# Design review of a nanobody against a Nitrospira DUF3574 protein

The target was a DUF3574 domain-containing protein from Nitrospira sp., and the site combined a stretch of loop with neighbouring helices. All structures and binding effects described here were computed, and none was measured.

Target sequence: MLGPYPSMRHARLAFTLLMLLICIGCTSTPPTCLPGTHPIVLDSLYFGTTTPDGVVTEQEWQAFLTDTVGAEFPEGLTSWTGHGRWRNSGGSVAAETSYLLQLAHDGEEARERGLQRLIQTYKTRFHQKAVMRIRSQACRSF

Starting nanobody: DVQLQESGGGLVQAGGSLRLSCAASGSLLSFFAVGWWRQAPGKEREFVARIRGGGFIYLADSVKGRFTISIDSAENTLALQMNRLKPEDTAVYYCFAYDGTDYWGQGTQVTVSS

The predicted pose of the binder on its target:
């Protein structure tokens, strides 16, 4: 007829279950698209053009769009030319032409692999350390 | 494992021409880029010319219109034709290749006298 103390193991289990319930309530949902529109993933990619051996030329960019981006995203793409500016370590402002690429897709793993392949191809082909990538979710209609 | 060997350097008077060659132990067409850099006494190594995969050529502004870069696929050699040479072109010229890794030749001296 002795009431047992709650063990430290029971306190840990109860705390763990409470933490799981709190985390379940913190999930975000994808945006709800209006009727006639469909959810998509939008990837925006920013490609630098300065290289140790010159630049990535417009002709080279067009070939990359054709041979690499077109192979991974054959349904279509949008590209435009931008002008990047930044302050380098010496305090001066550097500027370069940049290319921007927007890709709308279904977000499936095959599309993610295609994105990773084209990013790696650009970096390796043109001596680039990084390609800036910004992902968002949106609703698309035609 | 890629070996690059330059040849064709030497002494030339201003206004003259030289042709540099670079032989490679592997196919030159398999690289992402092949080209030429140079280093004058007391200066940093500087870019001269390159060819990227697909045949895309780019030359430094200081040599545009005077230098031509090409690959001879039959001989597997990279060439730099240097015309209207100036004393400022005096340097050690290095062949380079890039396939994800940088490869450099030992260099060949070009001296342009006035």
């Amino acid at each position: 007829m002795l009431g047992p103390y709650p063990s430290m193991r029971h306190a840990r289990l109860a705390f763990t279950l409470l933490m799981l319930l709190i985390c379940i309530g913190c999930t975000s949902t994808p945006p709800t698209c209006l009727p006639g529109t469909h959810p998509i993933v939008l990837d925006s990619l920013y490609f630098g053009t300065t290289t140790p051996d010159g630049v990535v030329t417009e002709q080279e960019w067009q070939a990359f769009l054709t041979d690499t981006v077109g192979a991974e995203f054959p349904e279509g793409l949008t590209s435009w030319t931008g002008h990047g500016r930044w302050r380098n370590s010496g305090g001066s402002v550097a500027a370069e032409t940049s290319y921007l690429l927007q890709l709308a897709h279904d977000g499936e793993e095959a599309r993610e692999r295609g994105l990773q392949r084209l990013i790696q191809t650009y970096k390796t082909r043109f001596h680039q350390k990084a390609v800036m990538r910004i992902r968002s979710q949106a609703c698309r209609s035609f | 494992d890629v070996q690059l060997q330059e040849s064709g350097g030497g002494l030339v008077q201003a206004g003259g021409s030289l042709r540099l060659s670079c032989a490679a132990s592997g196919s030159l067409l398999s690289f992402f880029a092949v080209g030429w850099w140079r280093q004058a006494p007391g200066k940093e190594r500087e870019f001269v010319a390159r060819i990227r995969g697909g045949g895309f050529i780019y030359l430094a502004d200081s040599v545009k219109g005077r230098f031509t870069i090409s690959i001879d696929s039959a001989e597997n050699t990279l060439a730099l034709q240097m015309n209207r040479l100036k004393p400022e072109d005096t340097a050690v010229y290095y062949c380079f290749a890039y396939d994800g890794t940088d490869y450099w030749g030992q260099g060949t001296q070009v001296t342009v006298s006035s």

Residues are numbered sequentially along each chain, without an antibody scheme. The target's site comprised loop residues T51 to T57 and H127, and helical residues Q59, E60, A63 and T124 to F126. The binder met it with F32 in CDR1, R50, R52, F56 and Y58 in CDR2, Y98 in CDR3, and framework residues W37 and F47. Every edit was made in the binder.

Mutant 1. The edit was R to N at position 52, where arginine formed salt bridges with target D53 and E60, hydrogen-bonded to T51 and the V55 backbone, and lay against E60 and F126. The predicted hold on the target was far looser. No reliable pose emerged, probably because short, neutral asparagine could neither reach nor balance the acidic pair.

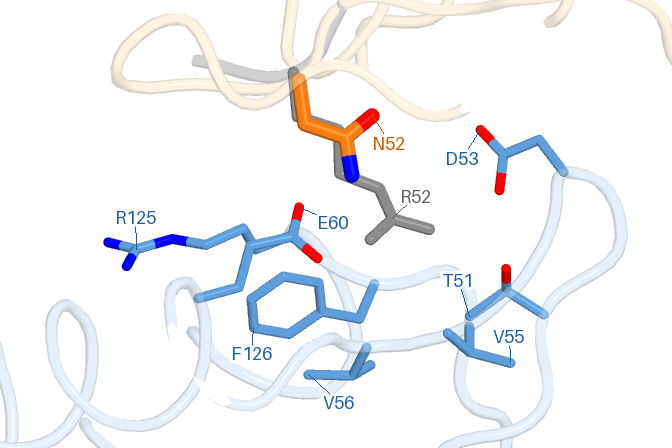
R to N at position 52, laid onto the earlier pose near target D53, E60 and F126, with the old side chain gray, the new one orange and target residues blue. These views use one predicted model apiece and draw its polar contacts as dashes; the text goes by what most predictions agree on, which may be fewer bonds.

Mutant 2. F to R at position 56 replaced a ring resting on the target helix at Q59, E60 and A63. It greatly impaired predicted binding. The binder could not be placed with confidence, suggesting that a flexible, charged chain was no substitute for the ring, even near acidic E60.

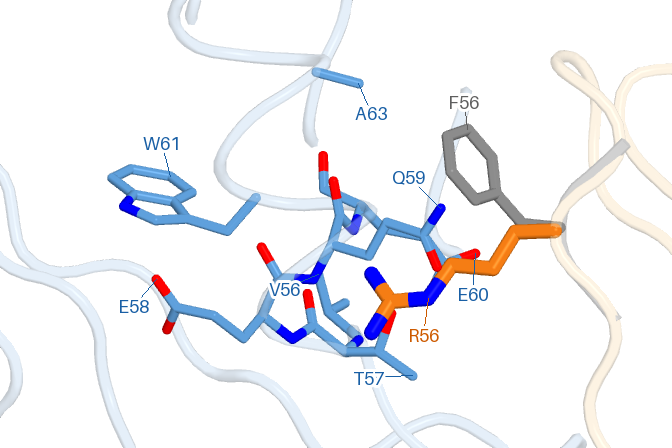
F to R at position 56, laid onto the earlier pose beside target Q59, E60 and A63.

Mutant 3. F to L at position 96 changed a CDR3 residue with no steady target contact. In this binder, it improved predicted binding and was carried forward. Leucine made no steady contact either, so the contacts did not explain the gain.

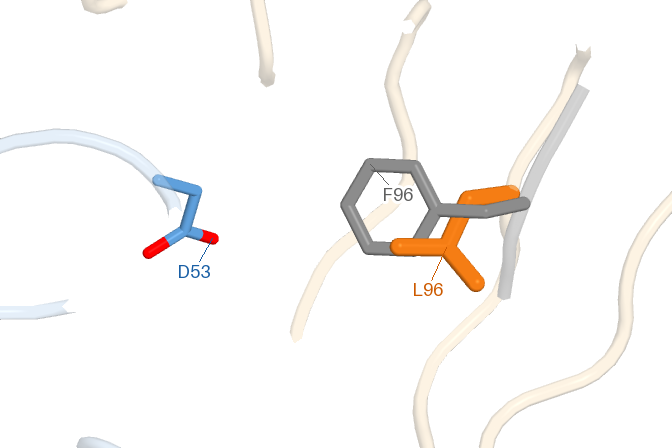
F to L at position 96, with target D53.

Mutant 4. R to Y at position 52 put an aromatic ring in place of the arginine bridging target D53 and E60. Given this edit, the model expected much weaker binding than for the best design so far. No dependable pose remained. Like asparagine, tyrosine lacked the positive charge, and its bulk apparently did not compensate.

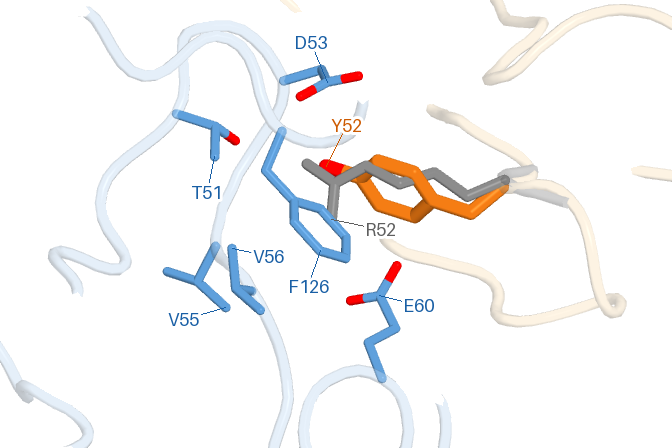
R to Y at position 52, laid onto the earlier pose near target D53, E60 and F126.

Mutant 5. R to K at position 52 and F to M at position 56 replaced the partner of target D53 and E60 and the ring against Q59, E60 and A63. Under these edits, predicted affinity fell steeply, and the pose became uncertain. Lysine kept the charge without arginine's broad hydrogen-bonding group, while methionine gave up the flat ring. Either could have been responsible.

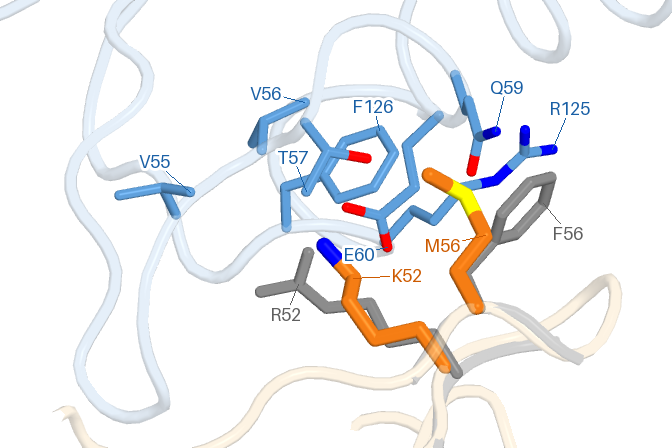
R to K at position 52 and F to M at position 56, laid onto the earlier pose near target V55, Q59, E60 and F126.

Mutant 6. The edits were F to W at position 32 and Y to V at position 98. In the best design so far, F32 touched target T124 and R125, while Y98 hydrogen-bonded to the T124 backbone and leaned on H127. The modelled hold was far looser, with no trustworthy pose. Valine's side chain could not supply that hydrogen bond, and tryptophan may have crowded the site, but their effects were not separated.

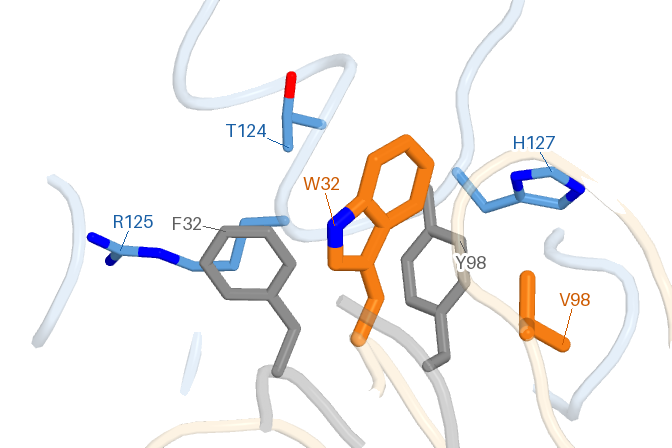
F to W at position 32 and Y to V at position 98, with target T124, R125 and H127.

Mutant 7. F to W at position 56 enlarged the ring lying on target Q59, E60 and A63. It severely impaired predicted binding and left the binder's placement unresolved. Taken with the arginine result here, this suggested that the helix suited phenylalanine's size and shape, and that aromatic character alone was insufficient.

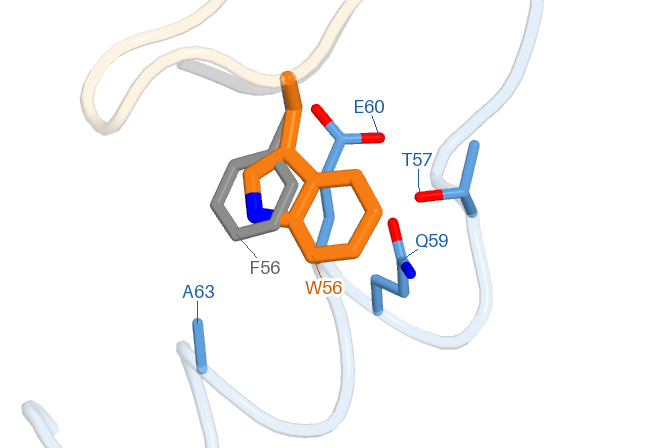
F to W at position 56, laid onto the earlier pose beside target T57, Q59, E60 and A63.

Mutant 8. D to T at position 102 removed a CDR3 acid that only grazed target H127. Once introduced, it sharply weakened predicted binding, and no convincing pose was found. So faint a contact did not explain the loss, though aspartate may have supported the shape of CDR3.

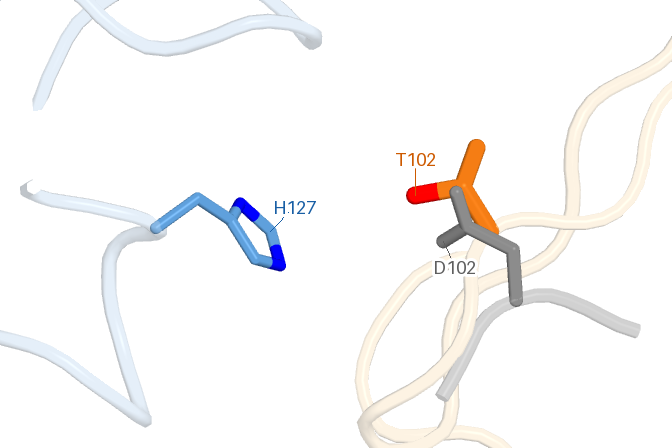
D to T at position 102, with target H127.

Mutant 9. Y to H at position 58 shrank the ring covering target G54 and V55. The model expected greatly diminished binding. Histidine lay against G54 alone, and binder W37 lost its contact with target D53. The smaller ring probably covered too little of the loop, where glycine leaves the backbone exposed.

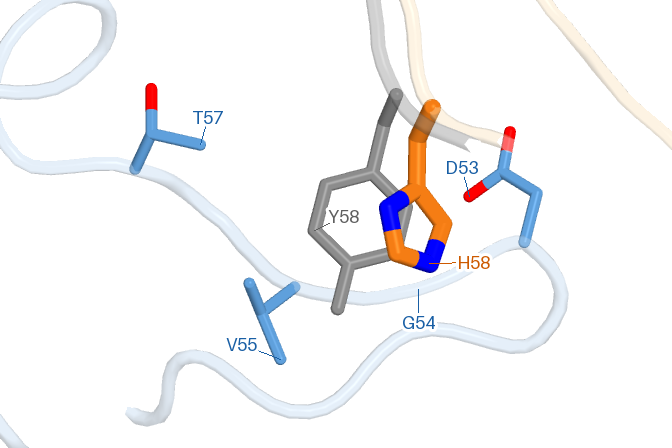
Y to H at position 58, with target D53, G54, V55 and T57.

Mutant 10. Y to W at position 58 enlarged that same ring over target G54 and V55. Predicted affinity held about steady, and tyrosine was retained. Tryptophan covered both residues and reached T57, so a broad aromatic face seemed sufficient. Binder W37 again lost target D53, making that loss an unlikely sole cause of the histidine result.

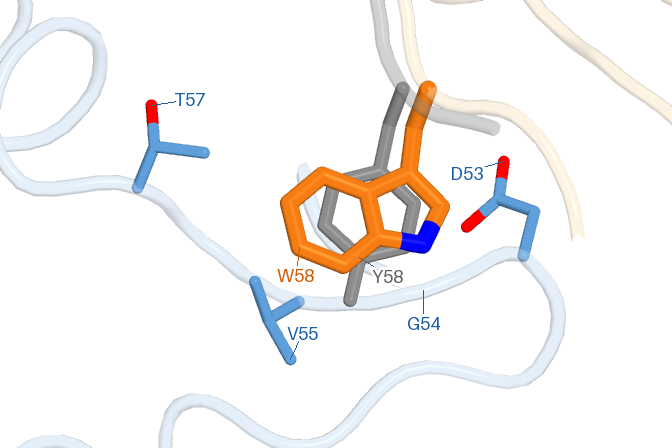
Y to W at position 58, with target D53, G54, V55 and T57.

Mutant 11. The edits were Y to L at position 58, which lay over target G54 and V55, and Y to H at position 98, which engaged T124 and H127. The predicted hold was much looser. Leucine only brushed the loop, and binder R50 lost its hydrogen bond to the target's D53 backbone. Histidine kept tyrosine's contacts and added a hydrogen bond to H127. That pointed toward leucine as the cause, although neither edit was tested alone.

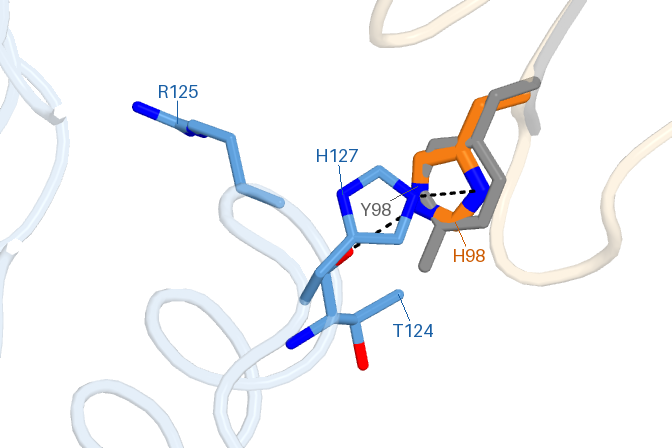
Y to H at position 98, with target T124, R125 and H127.

Mutant 12. Y to M at position 98 replaced the residue bonded to the target's T124 backbone and resting on H127. It greatly impaired computed binding. The pose shifted, with methionine settling on target P52 and D53 while binder W37 lost both. Binder F32 left T124 for P52, D53 and H127. Tyrosine's ring and hydrogen bond had probably helped fix the binder's orientation.

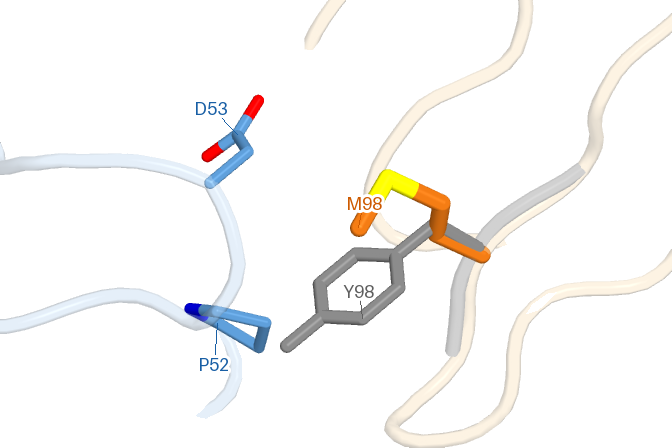
Y to M at position 98 near target P52 and D53, with the old binder laid onto the new pose.

Mutant 13. Y to Q at position 98 put a flexible amide where the ring had met target T124 and H127. In this binder, it made predicted binding far weaker. Glutamine scarcely reached target D53, and the pose shifted, with the same contact changes at binder F32 and W37 as under methionine. Hydrogen-bonding ability without the ring was apparently not enough.

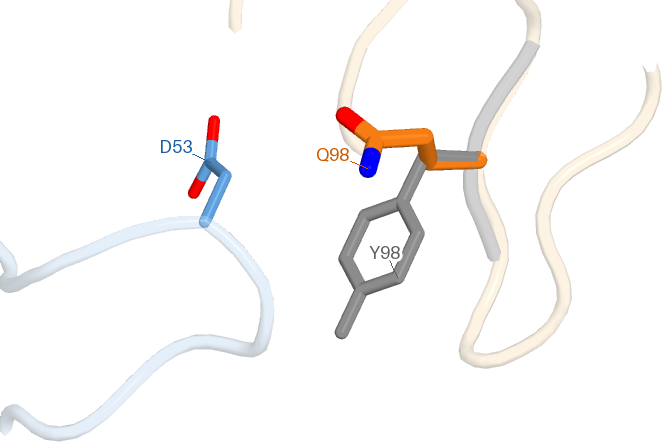
Y to Q at position 98 near target D53, with the old binder laid onto the new pose.

Mutant 14. L to F at position 28 and F to L at position 32 both fell in CDR1, where L28 had no lasting target contact and F32 touched target T124 and R125. Given these edits, the model expected improved binding, and both were carried forward. F28 made no lasting contact, and L32 touched only T124. The contacts did not account for the gain, and neither edit could be credited alone.

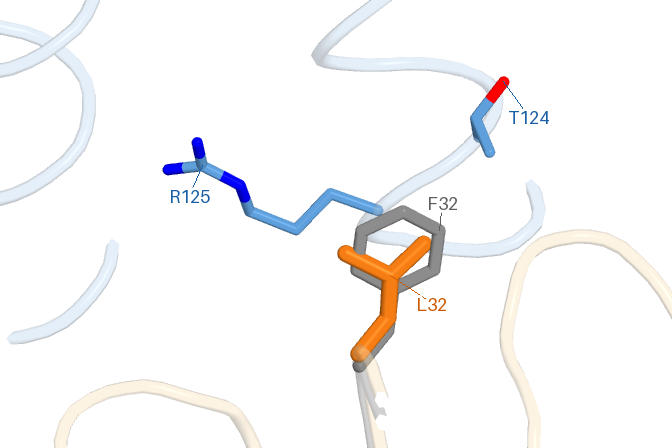
F to L at position 32, with target T124 and R125.

Mutant 15. R to Y at position 50 came with Y to F at position 98. R50 had rested on target D53, hydrogen-bonded to the D53 and V55 backbones and formed a salt bridge with E60, while Y98 had engaged the T124 backbone and H127. Under these edits, predicted affinity dropped far below that of the best design so far, and no reliable pose emerged. Losing arginine's charged group, tyrosine's hydroxyl or both was the likely cause.

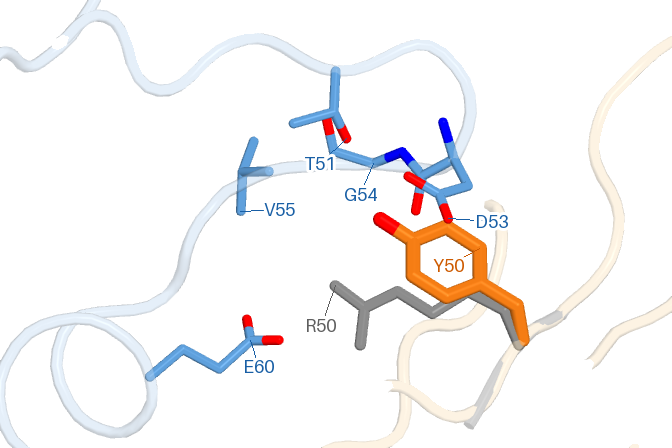
R to Y at position 50, laid onto the earlier pose near target D53, V55 and E60.

The best design overall was mutant 14, carrying L to F at position 28, F to L at position 32 and F to L at position 96. It was predicted to bind better than the start, with a confidently modelled interface.

Final nanobody: DVQLQESGGGLVQAGGSLRLSCAASGSFLSFLAVGWWRQAPGKEREFVARIRGGGFIYLADSVKGRFTISIDSAENTLALQMNRLKPEDTAVYYCLAYDGTDYWGQGTQVTVSS

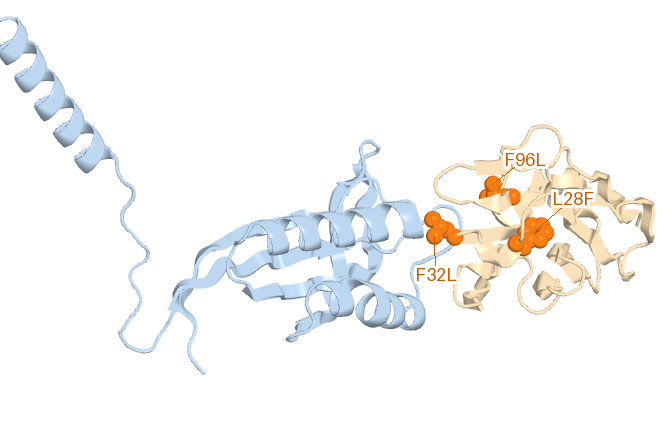
The final complex, with the target pale blue, the binder pale orange and side chains that differ from the start as orange spheres.

The predictions favored a binder that met the target's acidic D53 and E60 with arginines at positions 50 and 52, with the clearer evidence for 52. They favored phenylalanine at 56 against the helix, tyrosine or tryptophan at 58 over target G54 and V55, and tyrosine at 98 against T124 and H127. Binder W37 and F47 also lay on the target loop but were never varied. Gains came outside this core, from leucine at 96 and from phenylalanine at 28 paired with leucine at 32. The predictions argued against neutral residues at 52, arginine or tryptophan at 56, a smaller ring at 58, flexible chains at 98, and assuming that binder D102 was free to change because it hardly touched the target.